# Designing a minibinder for enterobactin synthase component D

The target is enterobactin synthase component D from Vibrionaceae.

Target sequence: MKLFPWSDNLVSLYLSVDYSPDFISNIELQGIHLPSNFCKAALKRRCEFLAGRACAHQALTYLGHETAGSIGIGRGNEPVWPENIVGSISHCVGHAVASVAHCSEDVVGVGVDIEKVMSRQWANQLSSQIVSLNERHHAAHFDDICQFLTLIFSAKEAIYKAIFPTVQQILDFDSVVLEQIDCDRQELTFATSLILDEYLNSEVNIKVRYSMMDDTHYITWCVIGEHHLKH

Starting binder sequence: MTQEEIRKEVGRVTFDVLIKGRKAHGFGLVTPEEVRVELLERVNEVLGQGASEELAREMIKIAIDLHDLFFNLR

Predicted structure:
Amino acid sequence: MKLFPWSDNLVSLYLSVDYSPDFISNIELQGIHLPSNFCKAALKRRCEFLAGRACAHQALTYLGHETAGSIGIGRGNEPVWPENIVGSISHCVGHAVASVAHCSEDVVGVGVDIEKVMSRQWANQLSSQIVSLNERHHAAHFDDICQFLTLIFSAKEAIYKAIFPTVQQILDFDSVVLEQIDCDRQELTFATSLILDEYLNSEVNIKVRYSMMDDTHYITWCVIGEHHLKH
Amino acid sequence: MTQEEIRKEVGRVTFDVLIKGRKAHGFGLVTPEEVRVELLERVNEVLGQGASEELAREMIKIAIDLHDLFFNLR
Repeated sequence: MKLFPWSDNLVSLYLSVDYSPDFISNIELQGIHLPSNFCKAALKRRCEFLAGRACAHQALTYLGHETAGSIGIGRGNEPVWPENIVGSISHCVGHAVASVAHCSEDVVGVGVDIEKVMSRQWANQLSSQIVSLNERHHAAHFDDICQFLTLIFSAKEAIYKAIFPTVQQILDFDSVVLEQIDCDRQELTFATSLILDEYLNSEVNIKVRYSMMDDTHYITWCVIGEHHLKH
Repeated sequence: MTQEEIRKEVGRVTFDVLIKGRKAHGFGLVTPEEVRVELLERVNEVLGQGASEELAREMIKIAIDLHDLFFNLR
């Protein structure tokens, strides 16, 4: 596993997924088990689920928590975090990431996302759903529109995961608006739209850190603190 | 609708359902199987606007393949 140093308050881990029965067996020996509804799931799906759980459990170990069995499994197989823990899991083909933190004034929500850079065809199909015309001018920071759109897609997904405990709604991609890209810090800044005014302080922007992995994937991280919430 | 117009609309609907369905699944609100049912209902509604049998088979296969990719089922 690889540790990503995002901040002292957030433990983030990466695992490359090995599509083998031995990968499953090794993780299960650690006390991390597949849900019962995976009995007919393909090997690929089983490996990716366990990889995400292994990342999350190891990240909890770095926070000083007991490992195996401390992260529950919800109805849709989503993670159910221990009391006073916030976290997020994401995976794609060959890759799993997890981020966890102690709940505090600085961290009340966490989102992580990993996405493969989309094809030109997908970029053309999804562009108007992911970004507005006003946001699209930021593409000038990138050699390739596919990289830009994948990054913004991933960043908005990470935001929505981080704010979901507060908002508890499925949001469209125009619920947050990209305002700035700091390529030197690998940091994105988003404003919230009016739909979020009931839940979030519109005067506080949301920040997303990102990293490009293997020239083919973006990883994005979002942390929400008490100062983002409406009071 | 022309066959090309139907193809484009099925593509748009497929991505719309899958993107929203994956978000909802990540929050524990739906299962991949529930999203697949909605996907096929929405795709068949568009195909019912005059798709040839050959186009309908092609677009259903693509929609299912994309569903399985979005939920890591293959």

All structures and binding effects here are computed rather than measured, and could be mistaken.

## Round 1: p.Phe15Asp, p.Asp16Glu, p.Glu34Arg

On the binder's first helix, Phe15 rests against target Trp122, Gln125 and Leu126, and Asp16 grazes target Gln129. On its second helix, Glu34 forms a salt bridge with target Arg75. After these three swaps, how well does the binder bind?

Probably less well than before, so the starting design remains the parent, the best design so far. The variant cannot be placed reliably on the target. A likely cause is that aspartate brings a charge to a largely nonpolar patch.

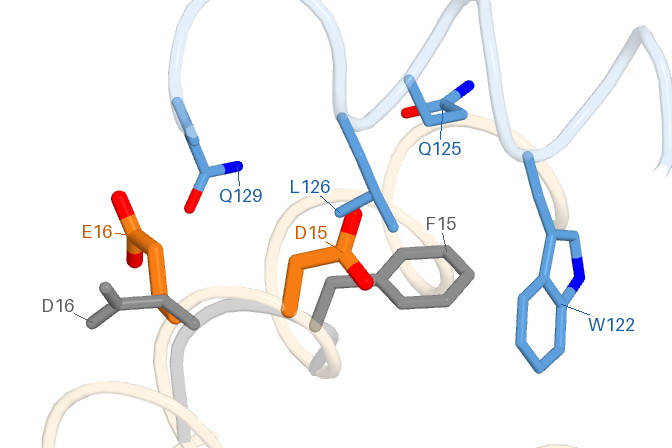
Binder swaps p.Phe15Asp and p.Asp16Glu laid onto the parent's pose, with old side chains gray, new ones orange, and target Trp122, Gln125, Leu126 and Gln129 blue. Throughout, dashed lines are the polar contacts of just the one model drawn; some don't hold up in repeat predictions, and the text doesn't count them.

## Round 2: p.Phe27Glu, p.Asn72Phe, p.Leu73Tyr

Binder Phe27, on the first helix, lies against target Lys161, Phe164 and Ile170. In the binder's tail, Asn72 skims target Arg45, Glu48 and His91, and Leu73 leans on that same arginine. Would you expect these swaps to help the binder engage?

No, they should hinder engagement, and the parent stays. No dependable bound arrangement emerges. Losing the ring beside target Phe164 may matter, though the tail swaps could share the blame.

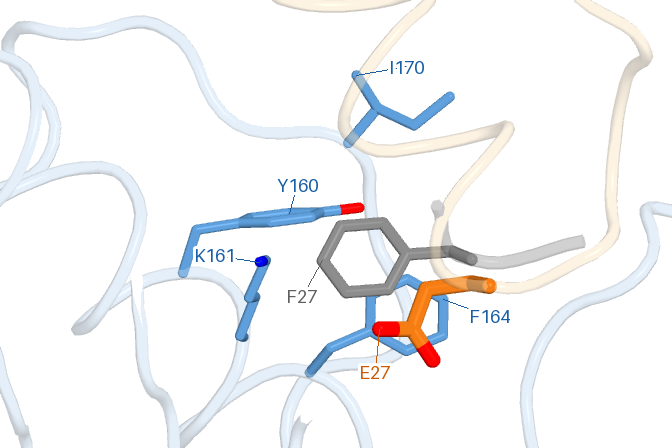
Binder swap p.Phe27Glu beside target Tyr160, Lys161, Phe164 and Ile170.

## Round 3: p.Gly11Ile, p.Gly26Thr, p.Ile62Phe

Binder Gly11, on the first helix, and Ile62, on the third, make no lasting target contact, while binder Gly26 just reaches target Glu78. If these swaps were adopted, would they be worth keeping?

Yes, predicted binding improves, and all three pass into the new parent. Binder Ile11 now meets target Gln125, and binder Thr26 meets target Lys161. Binder Phe62 stays out of steady contact, and binder Phe27 and Leu29 leave target Ile170. Replacing glycines plausibly adds contact surface and steadies the helix, but no single swap can take the credit.

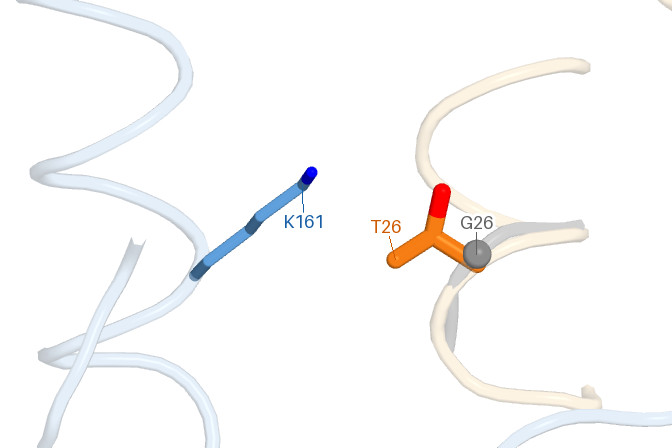
Binder swap p.Gly26Thr beside target Lys161.

## Round 4: p.Phe15Asn, p.Arg22Asn, p.Phe70Met

Binder Phe15 sits against target Trp122 and Leu126, and binder Arg22 forms salt bridges with target Asp113 and Glu115. Binder Phe70, on the third helix, has no stable partner in this parent. Is this version a better binder than the parent?

No, it is predicted to be far poorer, and is dropped. Its position on the target is uncertain. Short, neutral asparagine probably replaces neither the ring's packing nor the arginine's charge pairing.

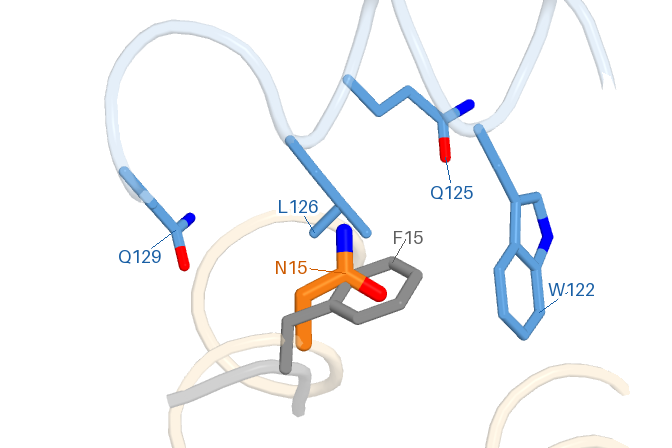
Binder swap p.Phe15Asn with target Trp122, Gln125, Leu126 and Gln129.

## Round 5: p.Phe15Tyr, p.Lys20Met

Binder Phe15 contacts target Trp122 and Leu126. Along the same helix, Lys20 lies against target Ile170 and pairs with target Asp172. Do these swaps weaken the interaction?

Yes, the modelled interaction weakens greatly, and the parent stands. With no trustworthy complex to inspect, the cause remains open. Methionine cannot form the salt bridge, and tyrosine's hydroxyl may fit poorly among nonpolar neighbours.

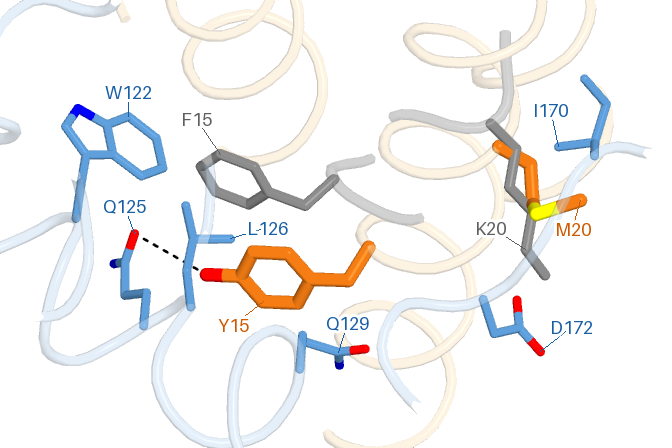
Binder swaps p.Phe15Tyr and p.Lys20Met with target Trp122, Leu126, Ile170 and Asp172.

## Round 6: p.Ile11Gln, p.Ile19Leu, p.His25Arg

On the binder's first helix, Ile11 touches target Gln125, Ile19 nestles against target Phe153 and Phe173, and His25 brushes target Gly76. Would these swaps help or hurt?

Neither, really, according to the prediction, so none is kept. Binder Gln11 loses steady contact, and binder Leu19 retains only target Phe153. Binder Arg25 hydrogen-bonds to the backbone of target Gly76 but approaches the positive target Arg45. Binder Phe27 and Leu29 regain target Ile170, so gains and losses may cancel.

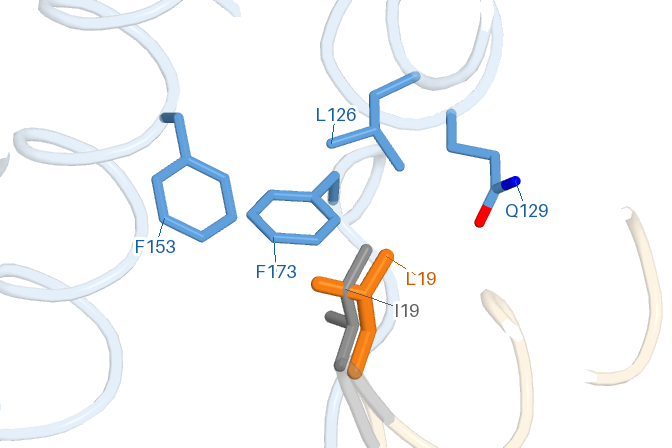
Binder swap p.Ile19Leu among target Leu126, Gln129, Phe153 and Phe173.

## Round 7: p.Leu29Asp, p.Arg74Asp

Binder Leu29, in the loop after the first helix, lightly touches target Phe164. The binder's last residue, Arg74, hydrogen-bonds through its backbone to target Lys44. After both become aspartate, how well does the binder bind?

Probably far less well than before, and the parent is retained. No reliable placement is found. Aspartate at binder position 29 may be unwelcome beside an aromatic ring or may disturb the loop, but this round alone cannot separate the swaps.

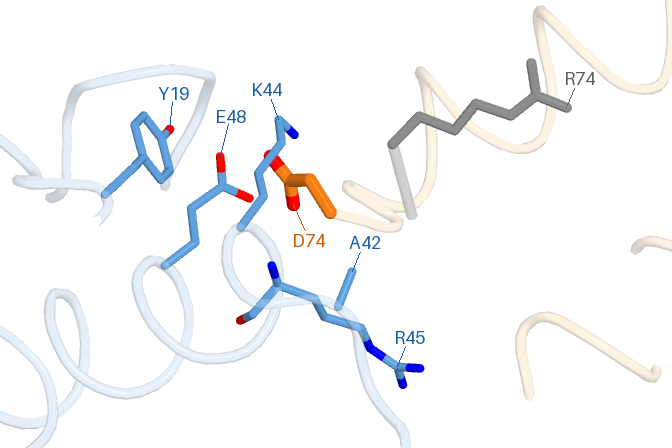
Binder swap p.Arg74Asp laid onto the parent's pose, near target Lys44, Arg45 and Glu48.

## Round 8: p.Arg74Asp

Here only binder Arg74, with its backbone hydrogen bond to target Lys44, changes. Would you expect p.Arg74Asp alone to help engagement?

No, predicted engagement seems unaffected, and the swap is not kept. Binder Asp74 forms a salt bridge with target Lys44, binder Asn72 hydrogen-bonds to target Glu48, and binder Phe27 and Leu29 return to target Ile170. These contacts bring no evident advantage. The result does point to p.Leu29Asp as the likely cause of the previous round's decline.

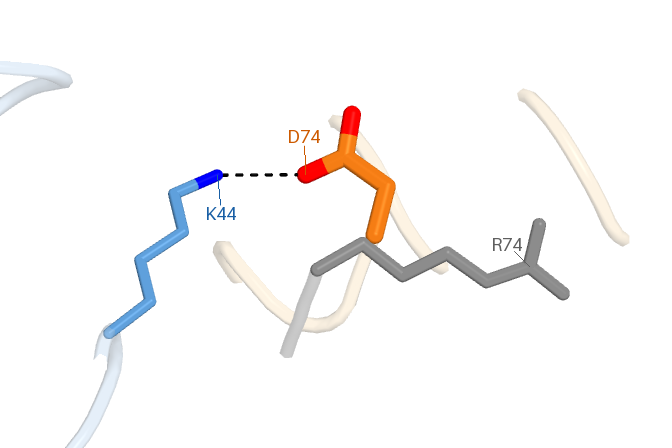
Binder swap p.Arg74Asp beside target Lys44.

## Round 9: p.Phe27Gln, p.Leu69Phe, p.Leu73Asp

Binder Phe27 rests on target Lys161 and Phe164, binder Leu69 in the third helix on target Trp122, and binder Leu73 on target Arg45. Would these swaps be worth keeping for binding purposes?

No, computed binding declines, so the parent continues. The variant has no convincing bound position. Polar glutamine may be a poor substitute for the ring, although the other swaps also alter packing residues.

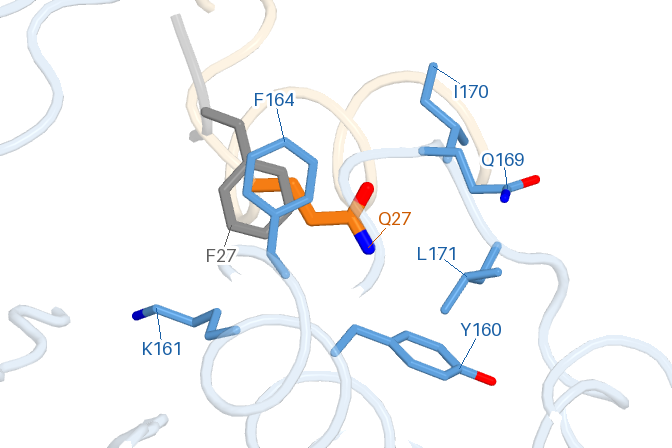
Binder swap p.Phe27Gln near target Tyr160, Lys161, Phe164 and Ile170.

## Round 10: p.Lys23Arg, p.Glu34Tyr, p.Leu66Phe

Binder Lys23, on the first helix, lies against target Glu157, Tyr160 and Ile170, pairing with the glutamate and hydrogen-bonding to the backbone of target Leu171. Binder Glu34 now lacks a steady partner, and binder Leu66, on the third helix, touches target Trp122. Is this version a better binder than the parent?

Yes, it is predicted to be far better, and becomes the parent. Binder Arg23 keeps the salt bridge and the Leu171 bond, and adds hydrogen bonds to the backbone of target Lys156 and, through its own backbone, to target Tyr160. Binder Phe66 stays on target Trp122, binder Tyr34 makes no lasting contact, and binder Arg12 and Phe15 pick up target Gln129. Arginine's broad hydrogen-donating head may suit this site, but its share of the gain is not isolated.

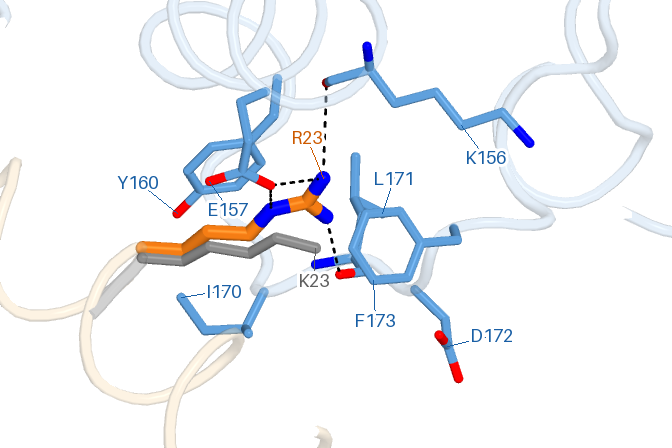
Binder swap p.Lys23Arg among target Lys156, Glu157, Tyr160, Ile170 and Leu171.

## Round 11: p.Ile19His

Binder Ile19 sits against the rings of target Phe153 and Phe173. Does p.Ile19His weaken the interaction?

No, the modelled interaction tightens, and the swap joins the parent. Binder His19 gives up target Phe153 but keeps Phe173 and hydrogen-bonds to target Asp172. Histidine probably suits this boundary between aromatic and acidic residues because its ring can both pack and form hydrogen bonds, whereas isoleucine and leucine can only pack.

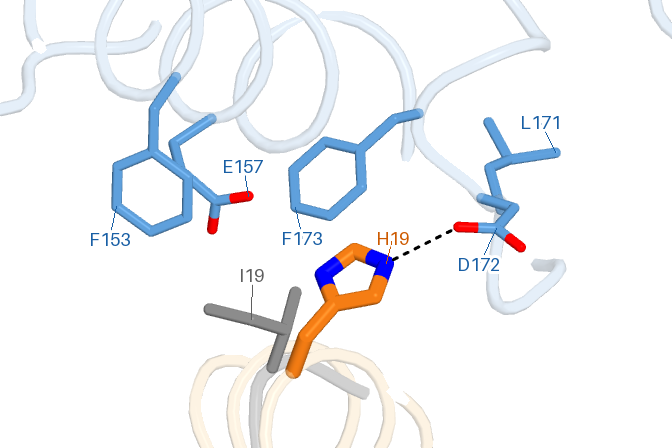
Binder swap p.Ile19His with target Phe153, Glu157, Leu171, Asp172 and Phe173.

## Round 12: p.Ile11Val

Binder Ile11 leans on target Gln125. Would shortening it with p.Ile11Val help or hurt?

Neither, really: predicted binding is about level, and isoleucine stays. Valine reaches the same target residue, so the extra carbon appears dispensable.

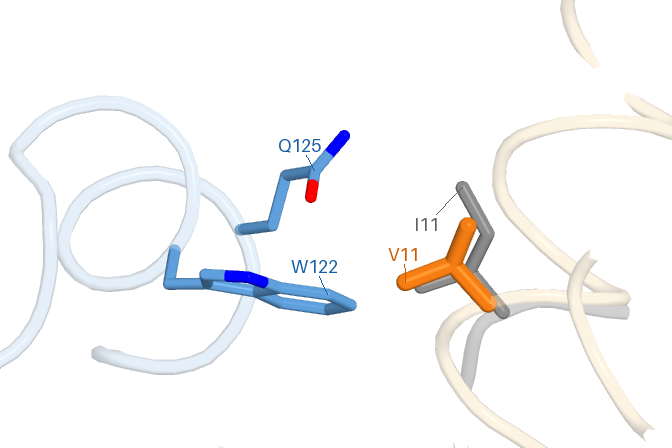
Binder swap p.Ile11Val beside target Trp122 and Gln125.

## Round 13: p.Arg23Ile, p.Phe66Leu

Binder Arg23 pairs with target Glu157 and hydrogen-bonds with target Lys156, Tyr160 and Leu171. Binder Phe66 rests on target Trp122. After these swaps, how well does the binder bind?

Probably better than before, and both are carried forward. Binder Ile23 fits against target Tyr160 and Ile170, while the restored binder Leu66 touches target Trp122 and Leu126. Binder His19 now hydrogen-bonds to target Glu157 and the Leu171 backbone, and meets target Tyr160. Binder Ile11, Arg12 and Phe15 give up some contact.

Histidine seems to inherit much of arginine's polar role, leaving position 23 free for nonpolar packing. Either swap, however, could be driving the gain.

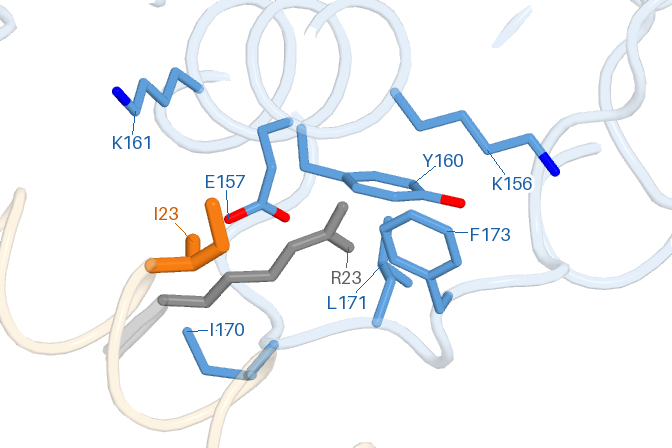
Binder swap p.Arg23Ile among target Glu157, Tyr160, Ile170 and Leu171.

## Round 14: p.Lys20Leu, p.Phe27Glu, p.Asn72Val

Binder Lys20 lies along target Ile170 and pairs with target Asp172. Binder Phe27 covers target Lys161, Phe164 and Pro165. Binder Asn72 hydrogen-bonds with target Lys44 and His91 and touches target Cys92. Would you expect these swaps to help engagement?

No, they should hinder it severely, and none is kept. Binder Leu20 retains only target Ile170, binder Glu27 only target Phe164, and binder Val72 merely grazes target Lys44. Binder Ile23 and Ala24 also leave target Ile170. The lost charge pairing, hydrogen bonds and packing apparently outweigh a new salt bridge between binder Arg74 and target Glu115.

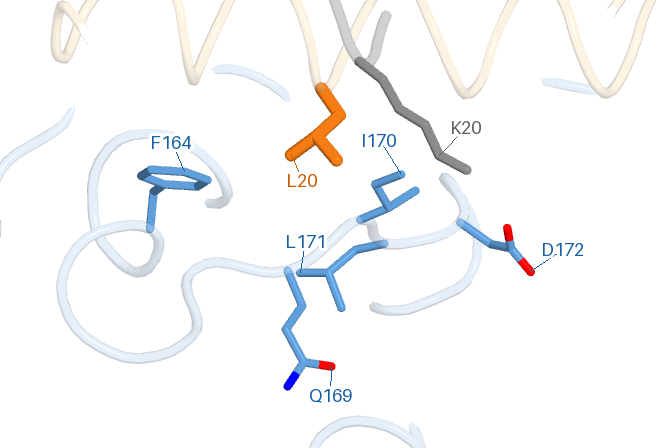
Binder swap p.Lys20Leu near target Phe164, Gln169, Ile170, Leu171 and Asp172.

## Round 15: p.Gln3Asp, p.Arg12Lys, p.Asp16Asn

On the binder's first helix, Gln3 has no regular target partner, Arg12 touches target Gln129, and Asp16 sits near the similarly charged target Asp172. Would these swaps be worth keeping?

Not especially; computed binding barely changes, and the parent stays. Binder Asp3 remains out of contact, binder Lys12 keeps target Gln129, and binder Asn16 only brushes target Asp172. The repulsion between the aspartates may therefore cost little.

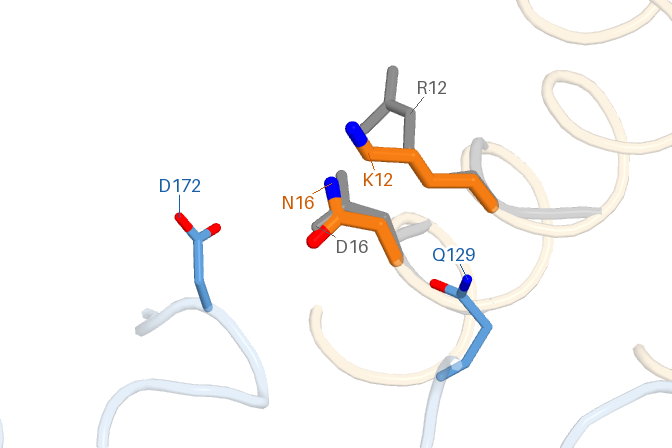
Binder swaps p.Arg12Lys and p.Asp16Asn with target Gln129 and Asp172.

## Round 16: p.Phe27Leu, p.Leu69Tyr, p.Leu73Phe

Binder Phe27 spans target Lys161, Phe164 and Pro165, binder Leu69 contacts target Trp122, and binder Leu73 skims target Lys44. Is this version a better binder than the parent?

No, it is expected to be poorer, and is set aside. Binder Leu27 reaches only target Phe164, binder Tyr69 trades the tryptophan for a hydrogen bond to the backbone of target Lys116, and binder Phe73 still hardly meets target Lys44. Binder Ile23 loses target Tyr160, and binder Ala24 loses target Ile170. Thinner packing probably outweighs the gains, which include a hydrogen bond from binder Asn72 to target His91 and less repulsion between binder Arg22 and target Lys161.

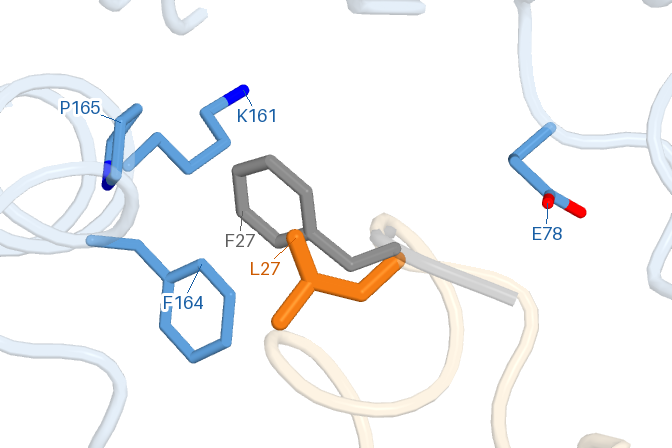
Binder swap p.Phe27Leu beside target Glu78, Lys161, Phe164 and Pro165.

## Which design comes out best?

The design from round 13 is predicted to bind far better than the start. It carries p.Gly11Ile, p.Ile19His, p.Lys23Ile, p.Gly26Thr, p.Glu34Tyr and p.Ile62Phe, and its interface is modelled with confidence.

Final binder sequence: MTQEEIRKEVIRVTFDVLHKGRIAHTFGLVTPEYVRVELLERVNEVLGQGASEELAREMIKFAIDLHDLFFNLR

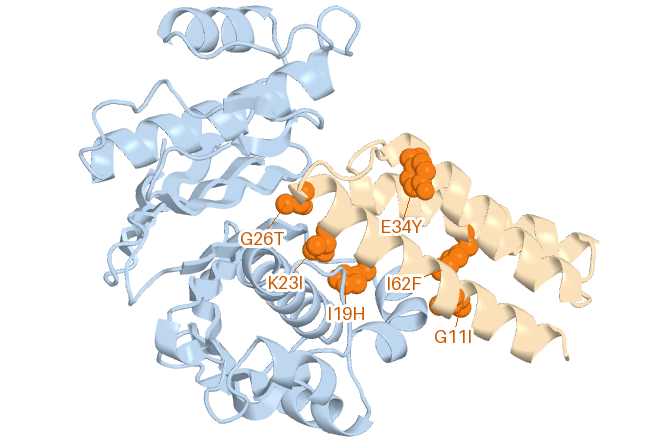
The whole final complex, with the target pale blue, the binder pale orange, and side chains that differ from the start as orange spheres.

## What does this target want from a binder?

The predictions favor a first helix with phenylalanine at positions 15 and 27. The former ends up against target Gln129, Ile130, Phe153 and Phe173, the latter against target Lys161, Phe164 and Pro165. Between them, the favored binder has positive side chains: Lys20 for target Asp172, and Arg22 for target Asp113, Glu115 and Glu157.

At binder position 19, the predictions favor histidine, which both packs and hydrogen-bonds and is the only improvement traced to a single swap. With it facing target Glu157, binder position 23 can be nonpolar. Branched side chains in place of glycine at binder positions 11 and 26 are favored as part of a group. On the binder's third helix, hydrophobic Phe62, Leu66 and Leu69 gather around target Trp122, while the tail's polar Asn72 reaches target Lys44 and His91.

The predictions argue against aspartate at binder position 29. They also discourage replacing binder Phe15 or Phe27, even with tyrosine or leucine respectively, and removing the charge of binder Lys20 or Arg22, although those warnings rest on swaps made in combination.